# Designing a miniprotein binder for replication factor A protein 3

The target is replication factor A protein 3 from Lipomycetaceae: MNADGICPRVNAQYLKPYTESVVRLIGRVTQVNGDTAILDAAGSVTVHSTRDLVFTEGQIFEITGRVNADLSVKALDGINHGSDGNMDNVNKMVELVQRHKAFYYNI

The starting binder is: SYRKEYERLKRKIEKKLPDSEDAQAFLKFLKKVLNNSKTEKEIKIVWEQLLEDFMKVYKPVLE

Predicted starting complex, target first:
Amino acid sequence: MNADGICPRVNAQYLKPYTESVVRLIGRVTQVNGDTAILDAAGSVTVHSTRDLVFTEGQIFEITGRVNADLSVKALDGINHGSDGNMDNVNKMVELVQRHKAFYYNI
Amino acid sequence: SYRKEYERLKRKIEKKLPDSEDAQAFLKFLKKVLNNSKTEKEIKIVWEQLLEDFMKVYKPVLE
């Protein structure tokens, strides 16, 4: 979250401005390695889970998490949206809100 | 239906926010999602989230 409690929607192309902030990331799991997963969200994002969040390859997850300095994300919460979504739509939504961030995020 | 909701939102925005670039971009996105999606599940994941985000900003105006 930024100073206003707003949790921006990001993908791989919009992580850098949000280091040390809490963000919302939606991506499709492409690889699972223990408590770490790679999500495709207009590029690859490494996500570190807690023991309570179990990633499943092929599923679209919505992650609320903190962006680390290495641009990985530490998941604080997650929702499995199943496999049937369209990442093109998701990535276009992120592009919209990021290009209009003054409106959506007051920044 | 999502198409019916799109037409309702479009009418409200054209009446209440005719010059808002952000509202027009929002409508344009929703229309693209309707035209490019094969299933309601493809629409739902972005529609509900973006609509919630948009309405948090515009709800006082569109009520």
């Amino acid at each position: 979250m930024n100073a206003d409690g707003i949790c921006p929607r990001v993908n791989a192309q919009y992580l850098k401005p949000y280091t040390e902030s809490v963000v919302r990331l939606i991506g499709r799991v492409t690889q699972v390695n223990g408590d770490t997963a790679i999500l495709d969200a207009a590029g690859s994002v490494t996500v570190h889970s807690t023991r309570d969040l179990v990633f499943t390859e092929g599923q679209i997850f919505e992650i609320t998490g903190r962006v680390n300095a290495d641009l990985s994300v530490k998941a604080l919460d997650g929702i499995n949206h199943g496999s049937d979504g369209n990442m093109d739509n998701v990535n276009k939504m992120v592009e919209l809100v990021q290009r209009h961030k003054a409106f959506y995020y007051n920044i | 239906s999502y198409r019916k909701e799109y037409e309702r939102l479009k009418r409200k925005i054209e009446k209440k926010l005719p010059d808002s670039e952000d509202a027009q971009a929002f409508l344009k996105f929703l229309k693209k999602v309707l035209n490019n999606s094969k299933t309601e599940k493809e629409i739902k994941i972005v529609w509900e989230q973006l609509l919630e985000d948009f309405m948090k900003v515009y709800k006082p105006v569109l009520e």

All structures and binding effects here are computed predictions, not measurements.

## Across the binder's second and third helices

Q: I'm curious whether changing the binder's phenylalanine 29 to valine, serine 37 to threonine, aspartate 53 to glutamine and valine 57 to isoleucine holds the target more firmly than the starting design, our first reference.

A: No, far less firmly, the prediction says. In the reference, binder Phe29 rests against target Lys92, Met93 and Leu96, while binder Asp53 forms salt bridges with target Arg9 and Arg24. Losing the ring and the charge could both hurt, but the mutant has no reliable bound structure to inspect.

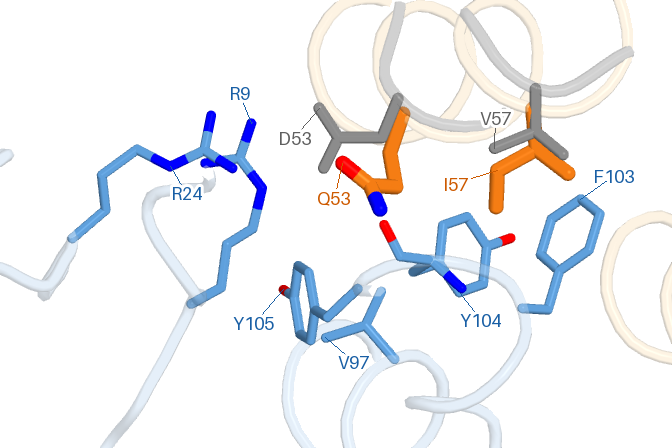
Aspartate 53 to glutamine and valine 57 to isoleucine, overlaid on the reference pose near target Arg9, Arg24 and Phe103 (old side chains gray, new orange, target residues blue). Only one of the repeated predictions is pictured each time, with dashes for its possible hydrogen bonds; some don't hold up in repeat predictions, and the text doesn't count them.

Q: Is the combined effect of glutamate 21 to glutamine, serine 37 to aspartate, glutamate 42 to glutamine and phenylalanine 54 to leucine enhancing, neutral or detrimental?

A: Strongly detrimental to predicted affinity. Binder Ser37 and Glu42 originally hydrogen-bond with target Asn89, the latter through backbone, and binder Phe54 lies against target Phe103. The mutant cannot be placed with confidence, so the cause stays open.

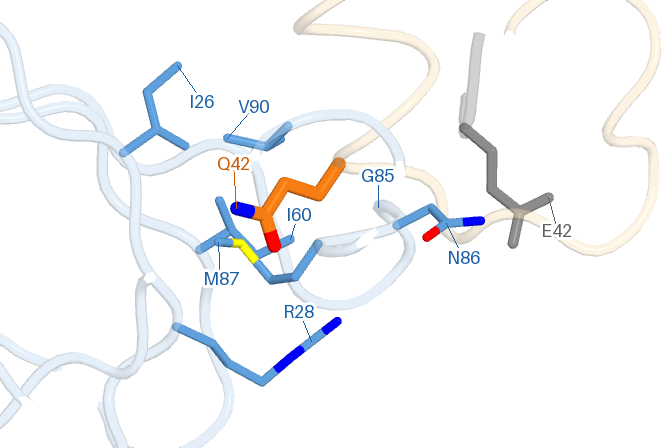
Glutamate 42 to glutamine, overlaid on the reference pose near target Gly85 and Asn86.

Q: Should I expect valine 33 to glycine, serine 37 to glutamate, lysine 41 to arginine and valine 57 to alanine to boost binding?

A: No, expect a steep decline. Binder Val33 and Val57 cover target Asn89 and Phe103, respectively. Shrinking them may sacrifice packing, and glycine tends to loosen helices, though no dependable pose emerges to confirm this. Every mutant so far also replaces binder Ser37, whose own contribution is unresolved.

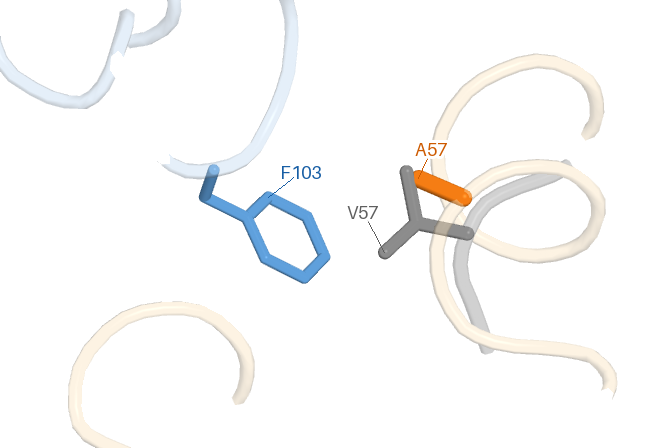
Valine 57 to alanine, overlaid on the reference pose beside target Phe103.

## The target's helical face

Q: I'm deciding whether to order the mutant with glutamate 5 to lysine, aspartate 22 to isoleucine, alanine 25 to glutamate and lysine 56 to arginine. Does it bind better or worse than the reference?

A: Better; predicted binding improves, and this mutant becomes the reference. Binder Asp22 hydrogen-bonds to target His100 and touches Phe103, whereas Ile22 lays a nonpolar surface against these and Tyr104. Binder Glu25 keeps alanine's contact with target His100, adds a hydrogen bond to it and pairs with target Arg99.

Binder Arg56 reaches target Ile6 and the Tyr104 backbone, despite sitting near the like-charged Arg24. Binder position 5 makes no lasting contact either way. No single change can claim the gain.

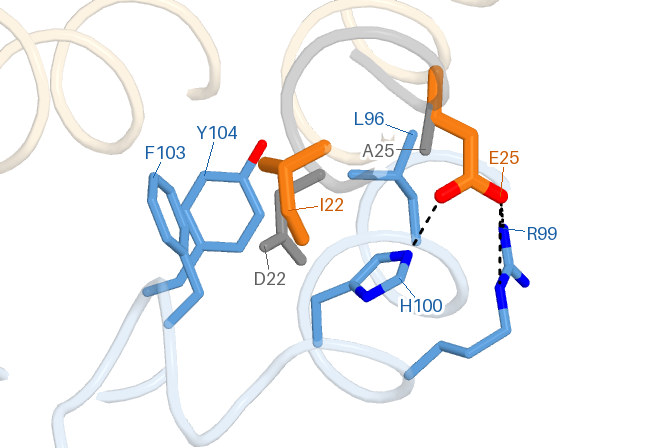
Aspartate 22 to isoleucine and alanine 25 to glutamate, with target Arg99, His100, Phe103 and Tyr104.

Q: Does the phenylalanine 26 to methionine mutant bind the target more tightly than the reference?

A: No, predicted binding is essentially unchanged, so the reference stays. Binder Phe26 only grazes target Tyr104, and methionine brushes both it and Leu96. Such a marginal contact seems not to need a ring.

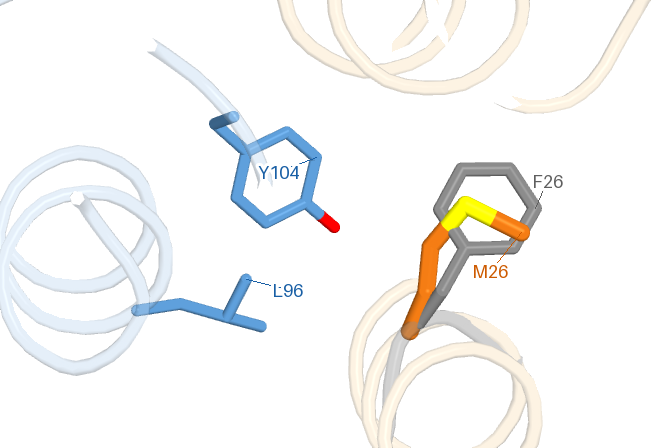
Phenylalanine 26 to methionine, with target Leu96 and Tyr104.

Q: I'd appreciate your insight: does phenylalanine 29 to aspartate leave the target more firmly bound?

A: No, it is predicted to be far less firmly bound. Binder Asp29 still touches target Leu96 and gains a salt bridge with Arg99, but gives up the ring's packing against Lys92 and Met93. This change stands alone, so the cost belongs to position 29. An exposed ion pair probably cannot replace broad nonpolar contact.

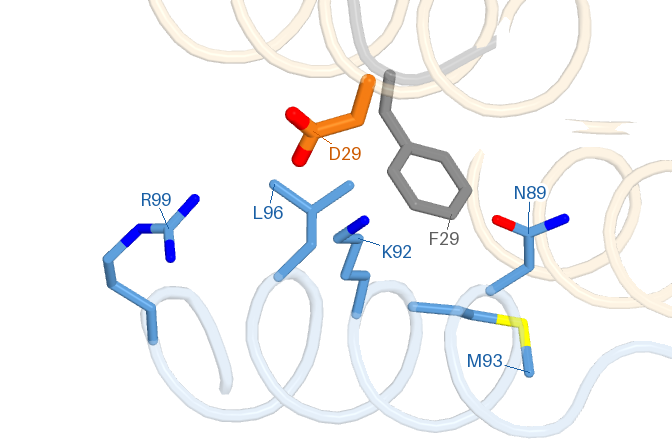
Phenylalanine 29 to aspartate, with target Lys92, Met93, Leu96 and Arg99.

## The binder's third helix and its neighbors

Q: How would you classify glutamate 42 to serine: enhancing, neutral or detrimental?

A: Neutral for computed affinity, and it is not kept. Binder Glu42 lies against the target loop at Gly85 and Asn86, while serine reaches only Gly85. Neither length nor charge appears important here.

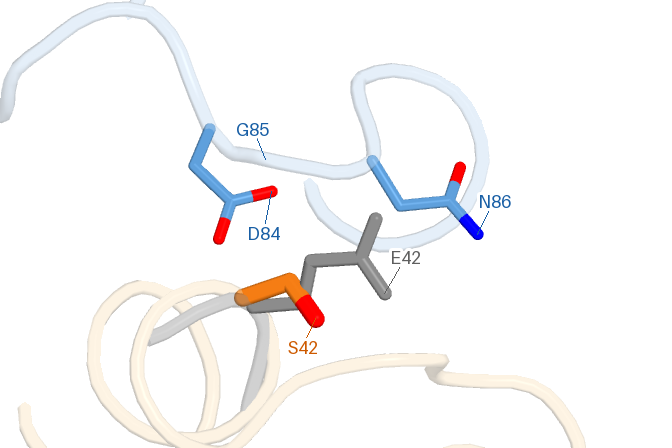
Glutamate 42 to serine, with target Asp84, Gly85 and Asn86.

Q: Is a boost likely from phenylalanine 29 to aspartate, asparagine 36 to glutamine, glutamine 49 to asparagine and phenylalanine 54 to methionine?

A: No, expect a large decline in binding. Binder Asp29 again abandons target Met93 and Lys92, and since this change is very costly alone, it could account for the result. Binder Gln36 gains a hydrogen bond to target Lys92, the shorter Asn49 loses one to target Glu62, and binder position 54 remains marginal.

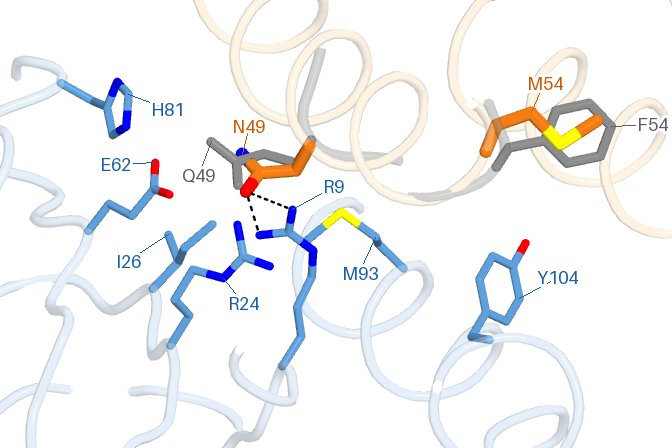
Glutamine 49 to asparagine and phenylalanine 54 to methionine, with target Arg9, Glu62 and Tyr104.

Q: Before I order it, does the mutant with isoleucine 22 to valine, isoleucine 45 to valine, glutamate 52 to lysine and valine 57 to asparagine bind better or worse?

A: Worse; predicted binding drops. The binder's new valines keep the same partners, and its Asn57 adds a hydrogen bond to the target's Phe103 backbone. Charge reversal is the likeliest culprit: binder Glu52 forms salt bridges with target Arg9 and Arg24, whereas Lys52 puts a positive charge beside Arg24.

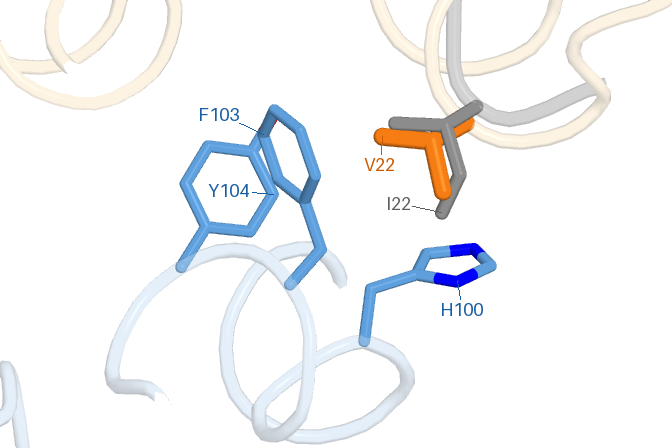
Isoleucine 22 to valine, with target His100, Phe103 and Tyr104.

Q: With glutamate 25 to phenylalanine, phenylalanine 29 to tryptophan, isoleucine 45 to leucine and leucine 50 to alanine, is the target bound more tightly?

A: No, modelled binding is much weaker. Binder Phe25 cannot keep the salt bridge to target Arg99 or the hydrogen bond to His100, and binder Ala50 falls short of target Tyr104. These losses may outweigh binder Leu45's added reach to target Ile60 and Val90. Binder Trp29 keeps phenylalanine's partners.

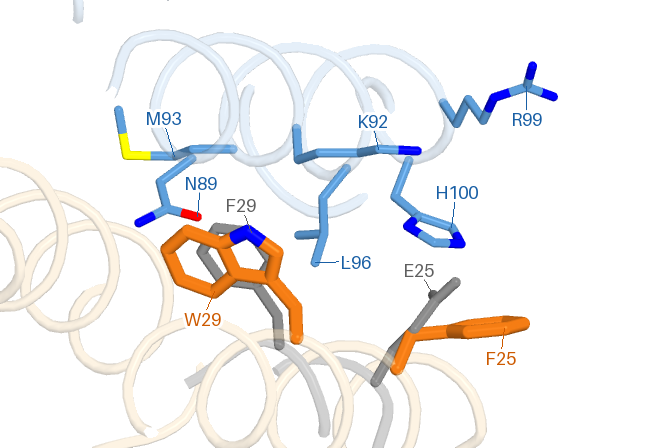
Phenylalanine 29 to tryptophan and glutamate 25 to phenylalanine, with target Met93, Leu96, Arg99 and His100.

Q: I'm curious whether glutamine 49 to alanine leaves the target bound more firmly than the reference does.

A: Yes, more firmly in the prediction, and this mutant becomes the reference. Binder Gln49 hydrogen-bonds to target Arg9 and Glu62 and touches Met93, while alanine only rests against Arg9. Elsewhere, binder Ile45 gains packing against target Ile26 and Ile60, and binder Lys41 pairs with target Asp84. Perhaps a small, helix-favoring residue lets the helix seat better, which is worth more than the lost hydrogen bonds.

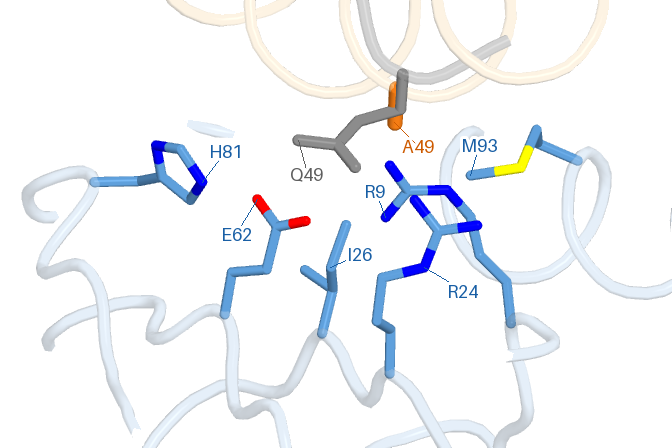
Glutamine 49 to alanine, with target Arg9, Ile26, Glu62 and Met93.

## The rim near target Lys92 and Asp84

Q: Classify the effect of asparagine 36 to arginine on affinity: enhancing, neutral or detrimental?

A: Neutral, as predicted here, so the reference stands. Binder Asn36 scarcely meets target Asn86, and arginine brings a like charge near target Lys92. Water and side-chain flexibility may soften the repulsion.

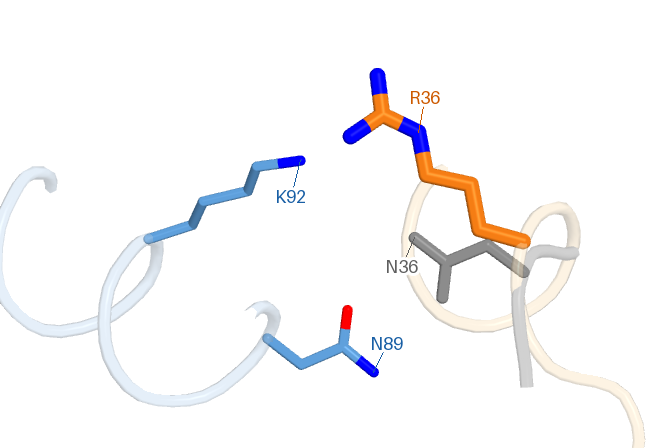
Asparagine 36 to arginine, with target Asn89 and Lys92.

Q: Should I expect lysine 41 to methionine to boost binding?

A: No, expect no change; the binder keeps Lys41. Methionine still lies against target Asp84 but cannot form lysine's salt bridge, suggesting that this ion pair contributes little.

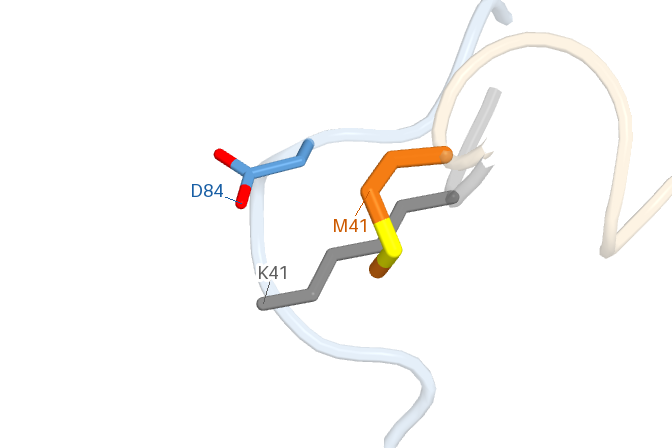
Lysine 41 to methionine, with target Asp84.

## Around target Arg9, Met93 and Phe103

Q: I'm considering ordering a mutant with isoleucine 22 to leucine, isoleucine 45 to asparagine, aspartate 53 to serine and arginine 56 to alanine. Is it better or worse?

A: Far worse in predicted binding, with no trustworthy bound arrangement. In the reference, binder Ile45 sits on target Ile26, Ile60 and His81, a largely nonpolar patch that should suit asparagine poorly. Serine cannot reproduce binder Asp53's salt bridges, and alanine lacks binder Arg56's reach. Any of these might contribute.

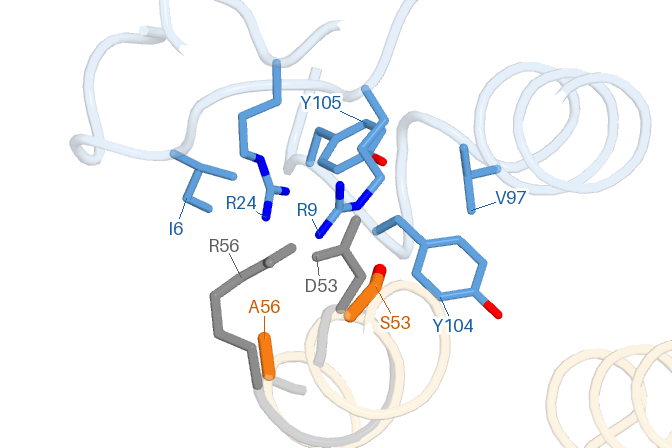
Aspartate 53 to serine and arginine 56 to alanine, overlaid on the reference pose near target Ile6, Arg9, Arg24 and Tyr104.

Q: Does the mutant with phenylalanine 29 to leucine, aspartate 53 to threonine, phenylalanine 54 to isoleucine and tyrosine 58 to leucine bind more tightly?

A: No, computed binding is far weaker. Binder Leu29 misses target Leu96. Binder Thr53 touches target Val97 and Tyr104 but forfeits the salt bridges to Arg9 and Arg24 and a hydrogen bond to Tyr105. Binder positions 54 and 58 lose steady contact, so the damage may be shared.

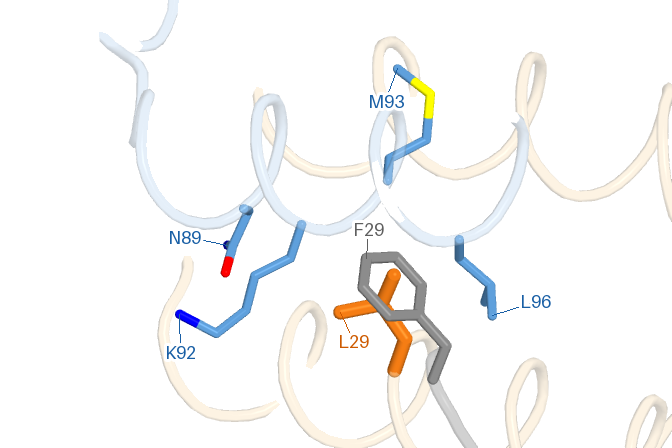
Phenylalanine 29 to leucine, with target Lys92, Met93 and Leu96.

Q: I wonder whether glutamate 25 to lysine, alanine 49 to leucine, aspartate 53 to glycine and phenylalanine 54 to glutamine give a firmer hold.

A: No, the predicted hold is much less firm. Binder Leu49 spreads onto target Ile26, Glu62, Val90 and Met93, and binder Gln54 adds contact with target Ile6 and Tyr105. Yet binder Lys25 loses the pairing with target Arg99, and Gly53 loses steady contact altogether. Extra packing apparently cannot offset removing these acids.

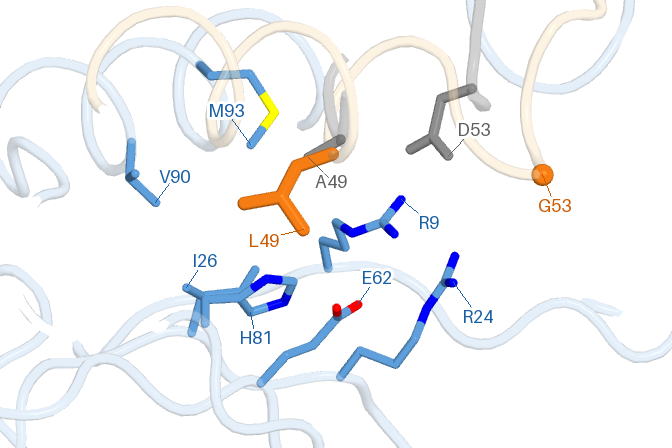
Alanine 49 to leucine and aspartate 53 to glycine, with target Arg9, Arg24, Ile26 and Met93.

Q: Is valine 46 to tryptophan enhancing, neutral or detrimental?

A: Detrimental to predicted affinity. Binder Val46 fits against target Asn89, Val90 and Met93, whereas tryptophan loses Met93 despite its size. The ring is probably too bulky for this spot.

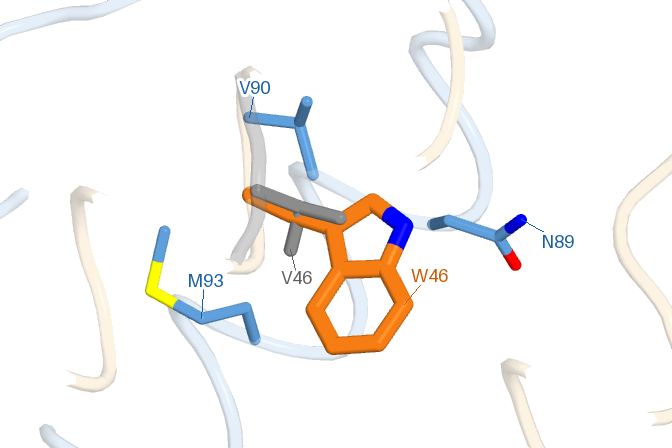
Valine 46 to tryptophan, with target Asn89, Val90 and Met93.

Q: Can I expect a boost from tyrosine 58 to leucine?

A: No, expect binding to stay about level, and the reference is retained. Leucine contacts target Phe103 as binder Tyr58 does, so nonpolar bulk seems sufficient without a ring or hydroxyl.

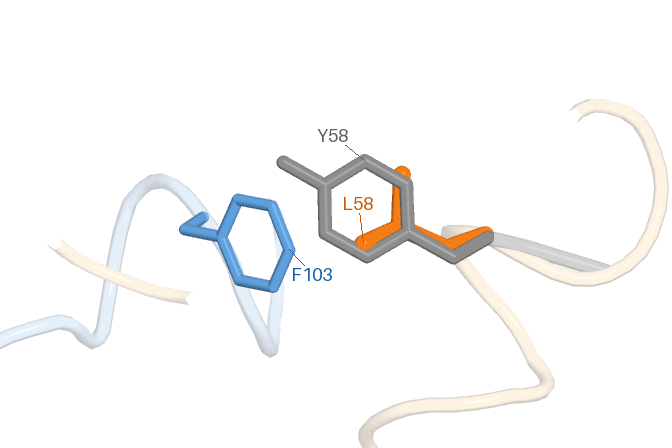
Tyrosine 58 to leucine, with target Phe103.

Q: If I order the mutant with isoleucine 22 to leucine, glutamate 42 to aspartate, alanine 49 to serine and tyrosine 58 to tryptophan, will it bind better or worse?

A: Worse; modelled binding falls. Binder Leu22 loses target Tyr104, while Ser49 gains contact with target Met93. Binder Asp42 settles against target Asn86, and Trp58 stays on target Phe103. These modest shifts do not clearly explain the drop.

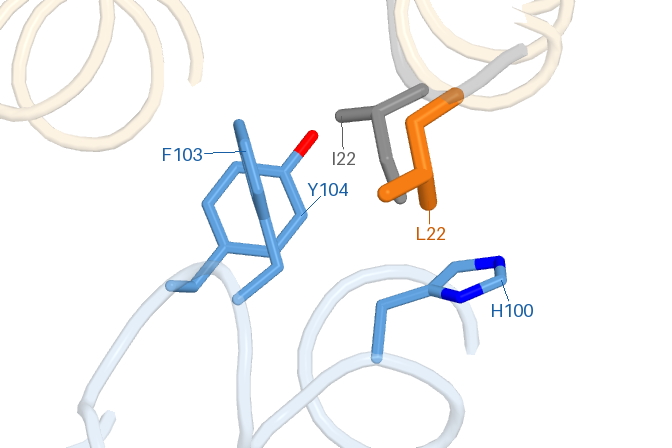
Isoleucine 22 to leucine, with target His100, Phe103 and Tyr104.

## The whole interface

The best design carries glutamate 5 to lysine, aspartate 22 to isoleucine, alanine 25 to glutamate, lysine 56 to arginine and glutamine 49 to alanine. It is predicted to bind far better than the start, with a confidently modelled interface.

Its sequence is: SYRKKYERLKRKIEKKLPDSEIAQEFLKFLKKVLNNSKTEKEIKIVWEALLEDFMRVYKPVLE

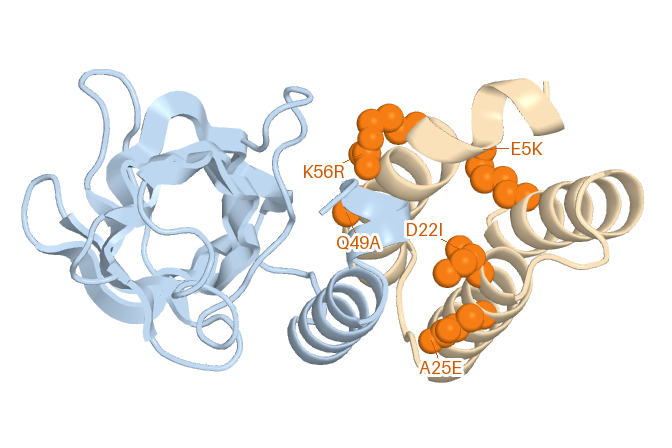
The final complex, with the target pale blue, the binder pale orange and side chains that differ from the start as orange spheres.

The predictions favor nonpolar binder side chains over the target's helical face: Phe29 against Met93 and Leu96, and a compact Val46 against Val90 and Met93. Small Ala49 is preferred to glutamine beside target Arg9. Less directly, they support binder Ile22 and Leu50 near target Tyr104, and binder Ile45 on target Ile26 and Ile60.

They also favor acids facing the target's arginines: binder Glu25 by Arg99, and binder Glu52 and Asp53 by Arg9 and Arg24. Every mutant lacking Asp53 fares far worse, though always with other changes present. Binder positions 26, 36, 41, 42 and 58 tolerate the single changes tried.

The predictions argue against aspartate at binder position 29, great bulk at 46, and removing or reversing the negative charges that face the target's arginines.